Mutations in a nanobody designed against RusA

The site addressed on the crossover junction endodeoxyribonuclease RusA from Sphingomonadales mixes nonpolar and charged side chains across a helix and the neighbouring strands and loops. A binder must cover the nonpolar surface without stranding polar groups away from water. All structures and binding effects described here are computed, and none has been measured.

Target sequence: MTLTFLTLPISTNQLYRVFQNRSILSARGRSNKDAIAWEARAQHRGKPLAGPLAVEISLFWPDRRKHDIDNLKALLDACTGILWDDDGQIADLHTMKEYDKANPRVEMRVWELS

Starting nanobody: QVQLQESGGGLVQPGGSLTLSCAASGYTDSILIMGWFRQAPGKENEGVAAIVGATGRGTYADSVKGRFTISRDNAKDTVYLRMNSLKPEDTAIYYCASLVRTLLTGLSPTYWGQGTQVTVSS

Predicted complex (target, then binder):
Amino acid sequence: MTLTFLTLPISTNQLYRVFQNRSILSARGRSNKDAIAWEARAQHRGKPLAGPLAVEISLFWPDRRKHDIDNLKALLDACTGILWDDDGQIADLHTMKEYDKANPRVEMRVWELS
Amino acid sequence: QVQLQESGGGLVQPGGSLTLSCAASGYTDSILIMGWFRQAPGKENEGVAAIVGATGRGTYADSVKGRFTISRDNAKDTVYLRMNSLKPEDTAIYYCASLVRTLLTGLSPTYWGQGTQVTVSS
């Protein structure tokens, strides 16, 4: 299964904020995750995939700034309940980052491991 | 706070073309994504295409890539789905949907149109 996301995941610093000594989802973080989830829903038919999964992710950033690996958390969390039930199903994860000012995006491939 | 109205559905022969329209009204500046979903009789709802943000770039389900094109007008209030090379498998009720950002909590509800029927009949 191949998906393209035009909404890029935000960093953990932007995803959460502190409220009453707890980490909660920020307004920007919620909007980011909801948009990514919506894009997954628009491309994936049916139930979340079962069993162990392999996931390949290519992040194409619009700038050459440092983009920490924690951006994957927003992406994986947004896909939970749509592509898989629990990200613990991901037994094989490959990720790479690229620069693409003209076409910022996430390319994702997901398949069941036998 | 966003209302969606579809039009352009109908009966068409296999290999034919249709263009669906979805007009948005209300707080349209808060729309994050607009797109199309479809539901065939006895099938689950499935995504078809989406158009994201001010960039106007679109994504497509694999089943429609190369045949369908999503676009929007200059005002960004109307989204179109141009459907070419239609097949009997494309027969469904097509729903326009939008993801909208709310200012209060950052919740992003989805608003749905009423649907428009597309029938591809041999």

Numbering is sequential along each chain and follows no antibody scheme. In the starting design, nanobody Ile33, Phe37, Ala50, Ala97 and Leu99 surround target Trp38, to which nanobody Thr110 forms a hydrogen bond. Nanobody Ser108 and Arg101 hydrogen-bond to target Asp34 and Ser31, respectively, while CDR2 lies against target Thr4, Leu6, Asn103 and Pro104. Each variant is built on and compared with the current lead, initially this design.

1. Variant A97D+G106I+L107W has far lower predicted affinity than the starting design. Before mutation, CDR3 Ala97 packs against target Trp38, while Gly106 and Leu107 only graze target Arg30. The variant yields no reliable bound structure. Burying a carboxylate beside the indole ring is a plausible cost, although the two bulkier residues may also contribute.

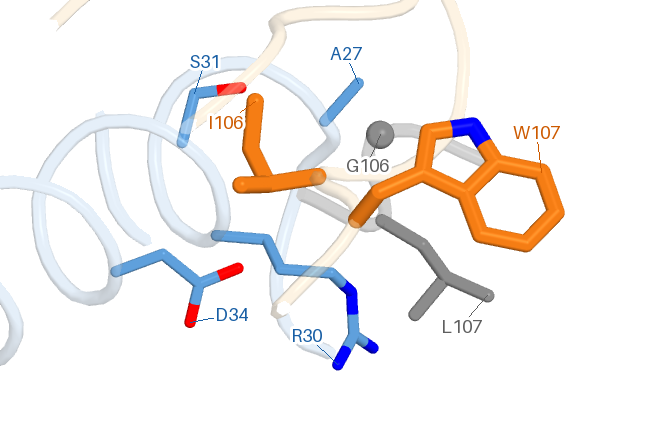
L107W and G106I overlaid on the earlier pose near target Ala27, Arg30, Ser31 and Asp34, with old side chains gray, new ones orange and target residues blue. Here and below, any dashes link polar atoms that lie close in one sampled model; the text goes by what most predictions agree on, which may be fewer bonds.

2. With G58A+T59V+L107Y, predicted binding improves. In CDR2, Val59 keeps the contacts of Thr59 with target Thr4 and Leu6 and adds Gln43, which framework Ala61 now also meets. Ala58 and CDR3 Tyr107 remain marginal contacts. Exchanging a hydroxyl for a methyl group may suit the surface around target Leu6, but no mutation is isolated. This variant becomes the current lead.

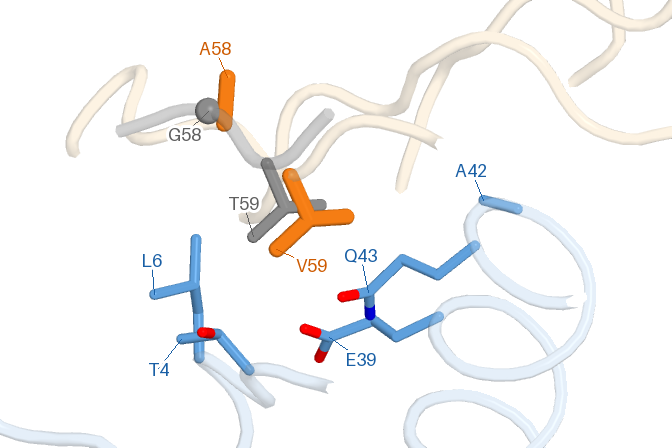
T59V and G58A beside target Thr4, Leu6, Glu39, Ala42 and Gln43.

3. As a result of L99M, predicted affinity toward the target is gained. CDR3 Leu99 rests on target Ala35 and Trp38, and Met99 retains both while extending to Asp34. The longer, unbranched side chain probably follows the helix surface more closely while staying nonpolar. The mutation is carried forward.

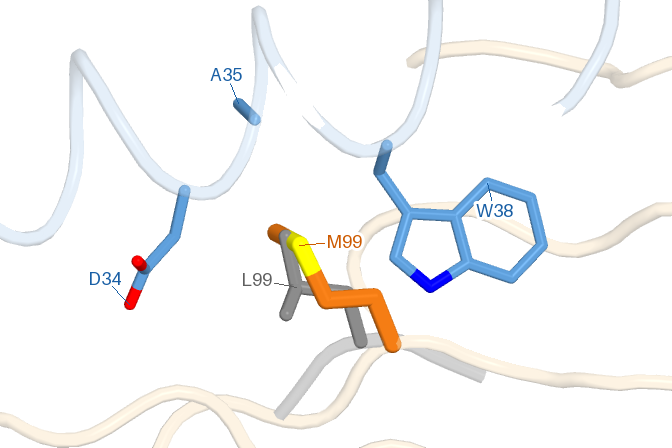
L99M beside target Asp34, Ala35 and Trp38.

4. Variant G35S+S98N+G106L falls far below the current lead in predicted affinity. CDR1 Gly35 and CDR3 Ser98 lie at the fringe of target Trp38, and Gly106 brushes target Arg30. No dependable pose emerges after mutation. All three residues grow, so crowding or an altered loop conformation is possible, but the faint original contacts do not identify a cause.

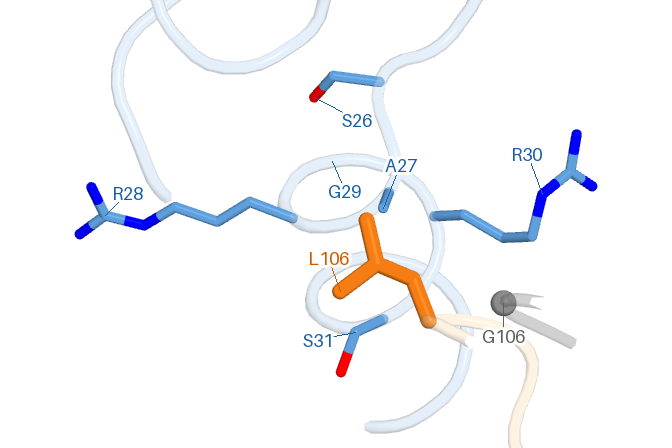
G106L superimposed on the earlier pose, beside target Ser26 through Ser31.

5. With I33D+A97T+G106M, predicted binding weakens sharply. In CDR1, Asp33 keeps the contact of Ile33 with target Trp38 but loses Ala35. Thr97 largely gives up the packing of Ala97 against Trp38, and the hydrogen bond from nanobody Thr110 to that residue disappears. New hydrogen bonds, from the Met106 backbone to target Arg30 and from Arg101 to target Thr7, do not compensate. The pattern suggests that close nonpolar packing around the tryptophan outweighs peripheral polar contacts.

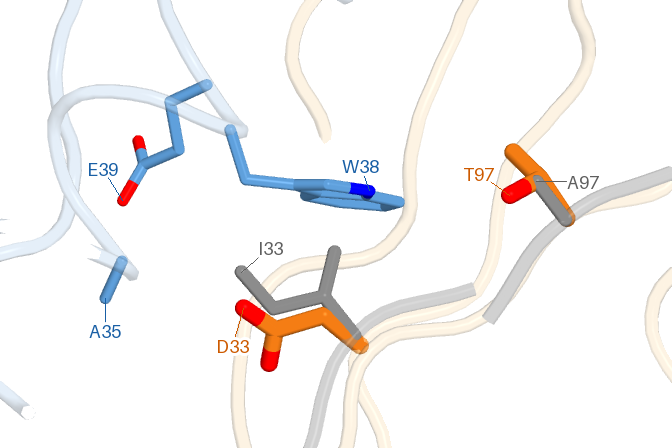
I33D and A97T beside target Ala35, Trp38 and Glu39.

6. As a result of V59P+R101L+Y107G, much predicted affinity is lost. In the current lead, Val59 contacts target Thr4, Leu6 and Gln43, Tyr107 now leans on target Arg30, and Arg101 only skims target Ser31. The variant cannot be placed with confidence. Proline removes a backbone hydrogen-bond donor and may distort CDR2, while glycine removes the ring and may loosen CDR3.

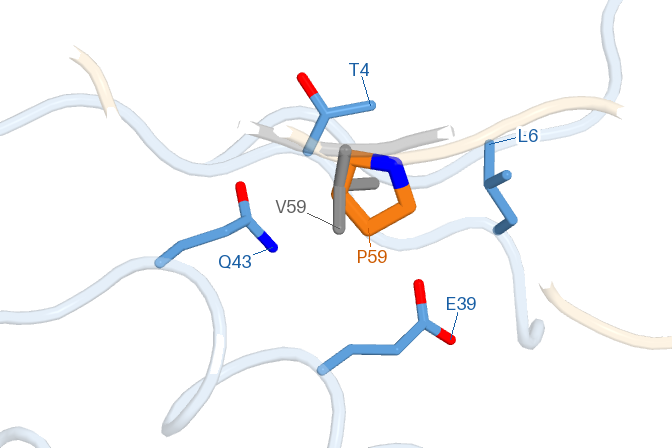
V59P beside target Thr4, Leu6, Glu39 and Gln43.

7. Variant I33F+A58L+M99I shows much lower predicted affinity than the current lead. It replaces Ile33 and Met99, both of which cover target Ala35 and Trp38, and enlarges Ala58 near target Leu6. The resulting binding mode is uncertain. Every new residue is hydrophobic, so shape is the likelier problem: a rigid ring or a β-branched chain may fit the helix poorly.

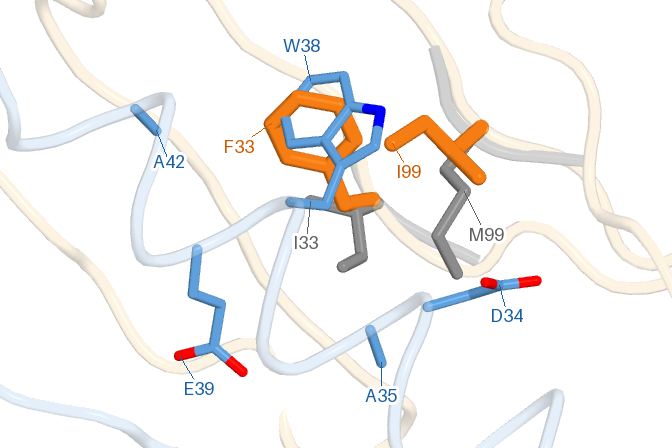
M99I and I33F overlaid on the earlier pose, beside target Asp34, Ala35, Trp38, Glu39 and Ala42.

8. With V59L+A97S+S98N, modelled binding weakens greatly. The mutations alter the Val59 contact with target Thr4, Leu6 and Gln43, together with the CDR3 pair next to target Trp38, and no convincing complex results. Leucine may overfill the valine's space, and serine brings a hydroxyl to a spot where a methyl group met the indole.

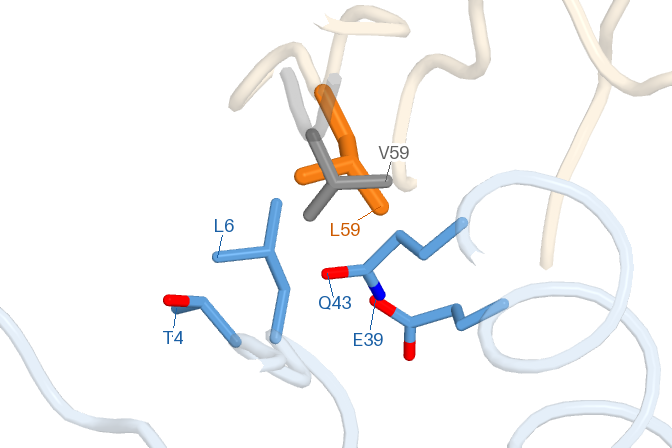
V59L beside target Thr4, Leu6, Glu39 and Gln43.

9. As a result of V52P+V59L+S98N, predicted affinity drops steeply. CDR2 Val52 packs against target Leu6 and Glu39 in the current lead, and proline could reshape this segment. The pose is again unresolved. Because V59L and S98N recur here with Ala97 intact, A97S is not needed for a loss of this size, although V52P prevents assigning it to the shared pair.

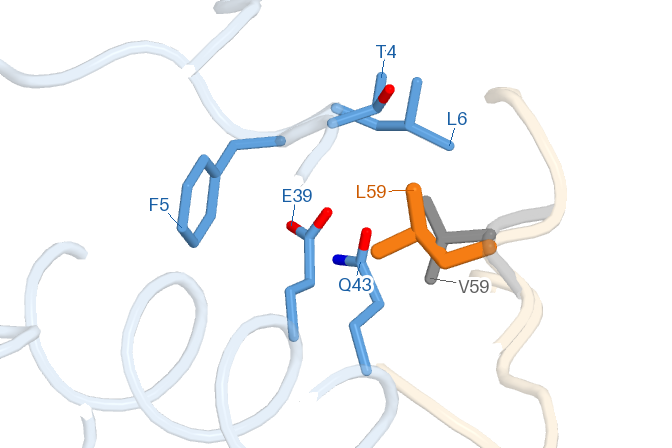
V59L superimposed on the earlier pose, beside target Thr4, Phe5, Leu6, Glu39 and Gln43.

10. Variant T55G+R101V+T102D has higher predicted affinity than the current lead. CDR2 position 55 and CDR3 position 102 make no persistent target contact before or after mutation, and Val101, like Arg101, touches target Ser31 only lightly. The contacts do not explain the gain, which might reflect loop conformation or the more negative net charge. All three mutations are carried forward.

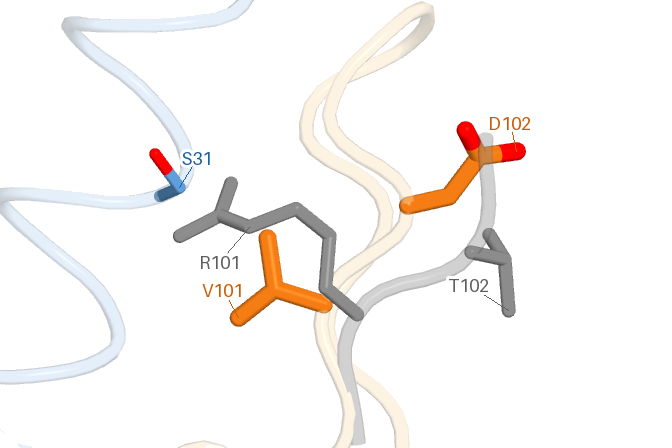
R101V and T102D, shown with target Ser31.

11. With R57I+V59A+S108Y, predicted binding weakens severely. CDR2 Arg57 lies across target Leu6 and Pro104 and hydrogen-bonds to Asn103 and the Pro104 backbone, bonds that an isoleucine side chain cannot form. Alanine shortens the Val59 contact, and tyrosine is probably too long to reproduce the bond from Ser108 to target Asp34. No trustworthy pose is available to separate these effects.

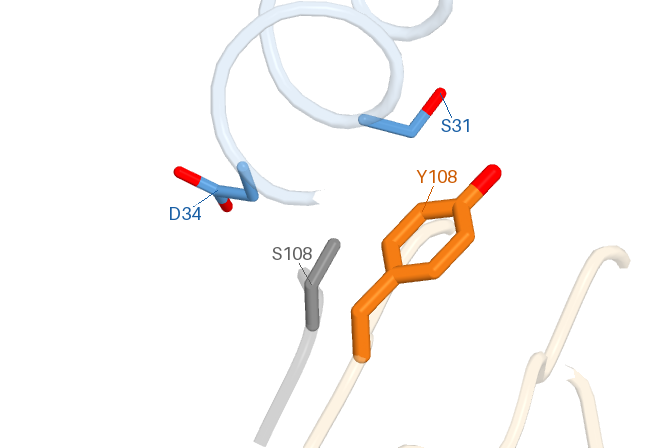
S108Y overlaid on the earlier pose, beside target Ser31 and Asp34.

12. As a result of I33L+G35R+Y107I, a large loss of affinity is predicted. Ile33 covers target Ala35 and Trp38 in the current lead, Gly35 borders Trp38, and Tyr107 is only just in touch with target Arg30. The variant has no well-defined placement. A long, charged arginine in place of glycine beside the tryptophan seems the likeliest obstacle, so the result says little about leucine at position 33.

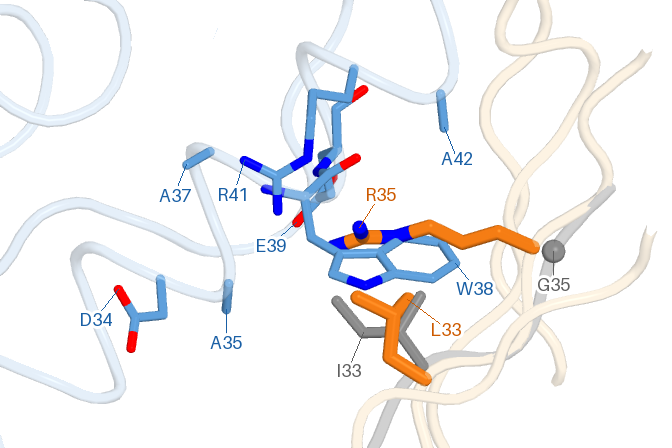
I33L and G35R superimposed on the earlier pose, beside target Asp34, Ala35, Ala37, Trp38, Glu39, Arg41 and Ala42.

13. Variant M99N has far lower predicted affinity than the current lead. This single mutation replaces the methionine that spans target Asp34, Ala35 and Trp38, and it is enough to leave the complex without a reliable pose. A short polar amide probably covers little of this surface and is costly to remove from water. Together with L99M, the result points to a need for both nonpolar character and reach.

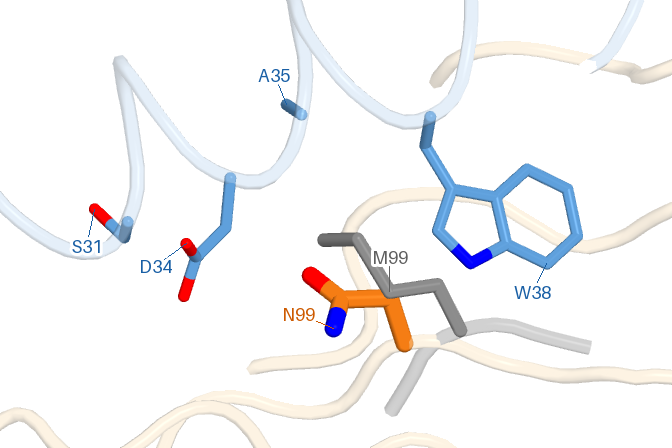
M99N beside target Ser31, Asp34, Ala35 and Trp38.

14. With M34F+A97Y+G106Q, computed binding weakens drastically. CDR1 Met34 hardly meets target Trp38, Ala97 sits against it, and Gly106 passes close to target Ala27, Arg30, Ser31 and Asp34. No credible bound arrangement is found for the variant. Tyrosine may not fit the space of an alanine, and glutamine may crowd the helix or restrict the CDR3 backbone.

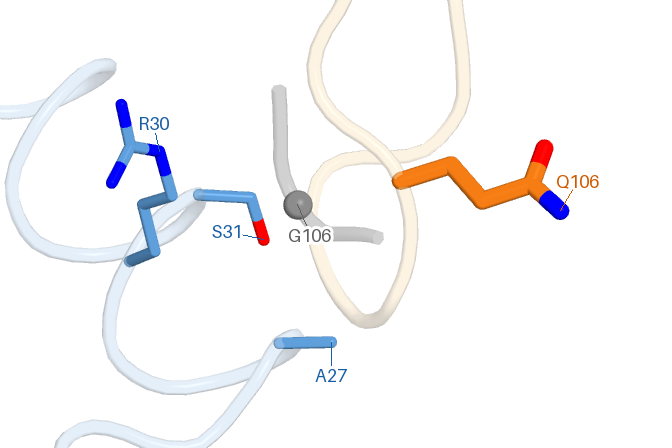
G106Q overlaid on the earlier pose, beside target Ala27, Arg30 and Ser31.

15. As a result of R57K+V101A+L103I, predicted affinity is lost, though less severely. Lys57 keeps the contact with target Leu6 and the hydrogen bond to Asn103, but it leaves Pro104 and bonds to the Ala102 backbone instead. In CDR3, Ala101 loses its faint contact with target Ser31, Ile103 remains marginal at target Ala27, and the Thr105 backbone gains a bond to target Arg30. Lysine preserves charge but lacks the flat guanidinium group, which may explain part of the decline.

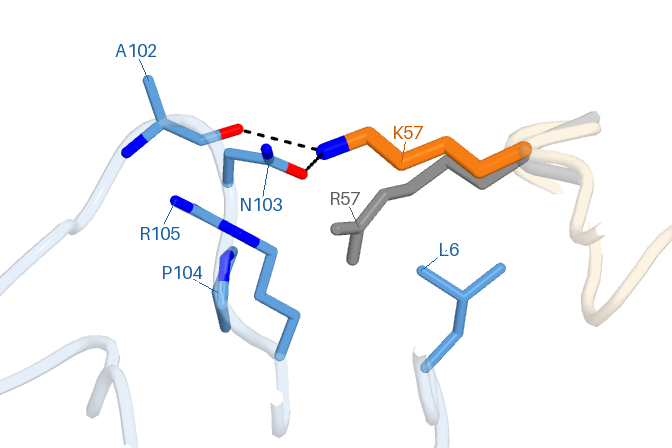
R57K beside target Leu6, Ala102, Asn103, Pro104 and Arg105.

16. Variant R57Q+M99F+T110E is far below the current lead in predicted affinity, and its pose is indeterminate. Glutamine is shorter than the arginine that reaches target Asn103 and Pro104, and phenylalanine lacks the flexibility of Met99. CDR3 Thr110, which both packs against and hydrogen-bonds to target Trp38, gives way to a longer, charged residue. Any of these could account for the loss.

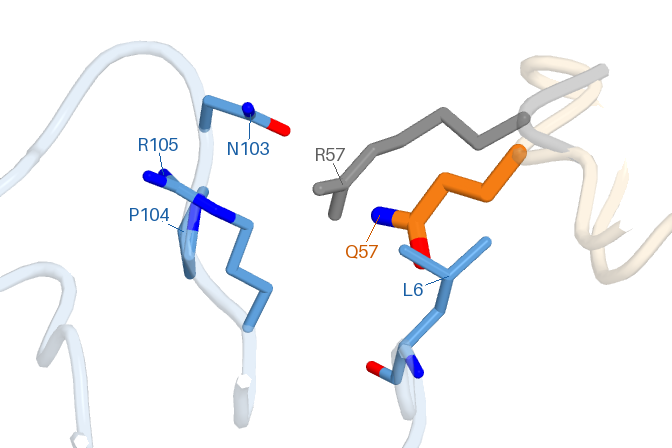
R57Q superimposed on the earlier pose, beside target Leu6, Asn103, Pro104 and Arg105.

17. With I33E+S98G+S108A, predicted binding weakens substantially. Glu33 retains the contacts with target Ala35 and Trp38 and adds a hydrogen bond to Thr7, but it lies close to the like-charged target Glu39. Gly98 stays marginal, and Ala108 bonds to target Asp34 through its backbone, having no hydroxyl. Nanobody Thr105 and Tyr107 gain contacts with target Arg30, whereas framework Gly47 and Val48 lose their backbone bonds to target His44 and Ala42, and Ala61 leaves Gln43. Charge repulsion and a shift of the framework are plausible causes.

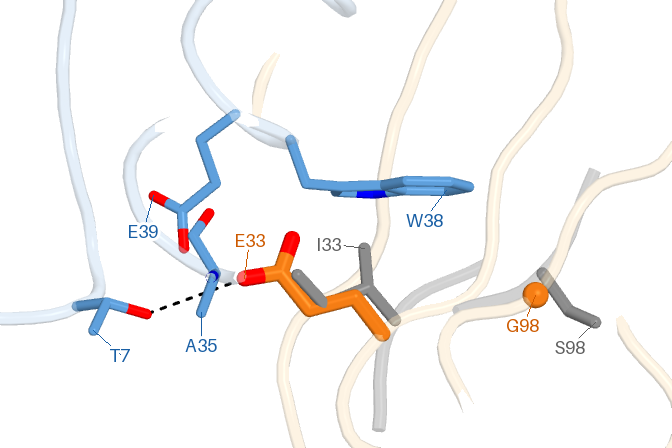
I33E and S98G beside target Thr7, Ala35, Trp38 and Glu39.

The best design overall is variant 10, which carries T55G+G58A+T59V+L99M+R101V+T102D+L107Y. It is predicted to bind far better than the starting nanobody, and its interface is modelled with confidence.

Final nanobody: QVQLQESGGGLVQPGGSLTLSCAASGYTDSILIMGWFRQAPGKENEGVAAIVGAGGRAVYADSVKGRFTISRDNAKDTVYLRMNSLKPEDTAIYYCASMVVDLLTGYSPTYWGQGTQVTVSS

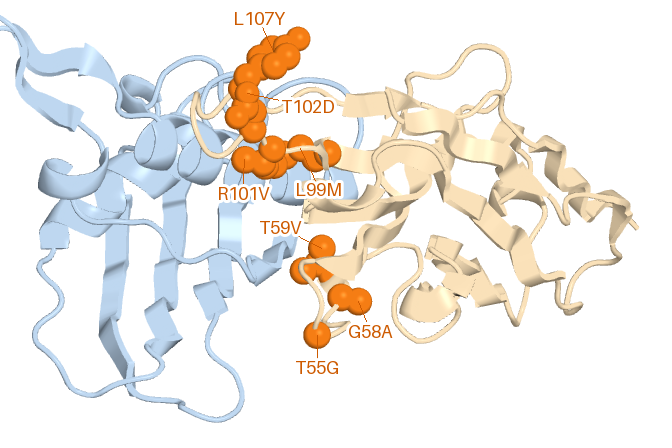
The final complex, with the target pale blue, the nanobody pale orange and side chains that differ from the start as orange spheres.

The predictions favor a close, largely nonpolar enclosure of target Trp38, formed by nanobody Ile33, Phe37, Ala50, Ala97 and Met99, with a hydrogen bond from Thr110. The evidence is clearest at position 99, where flexible methionine improves on leucine and asparagine is strongly disfavored. Around target Leu6, the favored design has compact valines at positions 52 and 59, with Arg57 reaching target Asn103 and Pro104. Nanobody Ser108 supplies a small donor for target Asp34, and the framework backbone at positions 47 and 48 bonds to target His44 and Ala42.

The predictions argue against acidic residues at nanobody position 33 near target Glu39, larger or more polar residues at 35 and 97, side chains at Gly106, asparagine at 98, proline at 52 or 59, and replacement of Arg57. These cautions come from combined mutations and are less certain than the preference at position 99. Added hydrogen bonds at the rim do not rescue the variants that disturb the central contacts.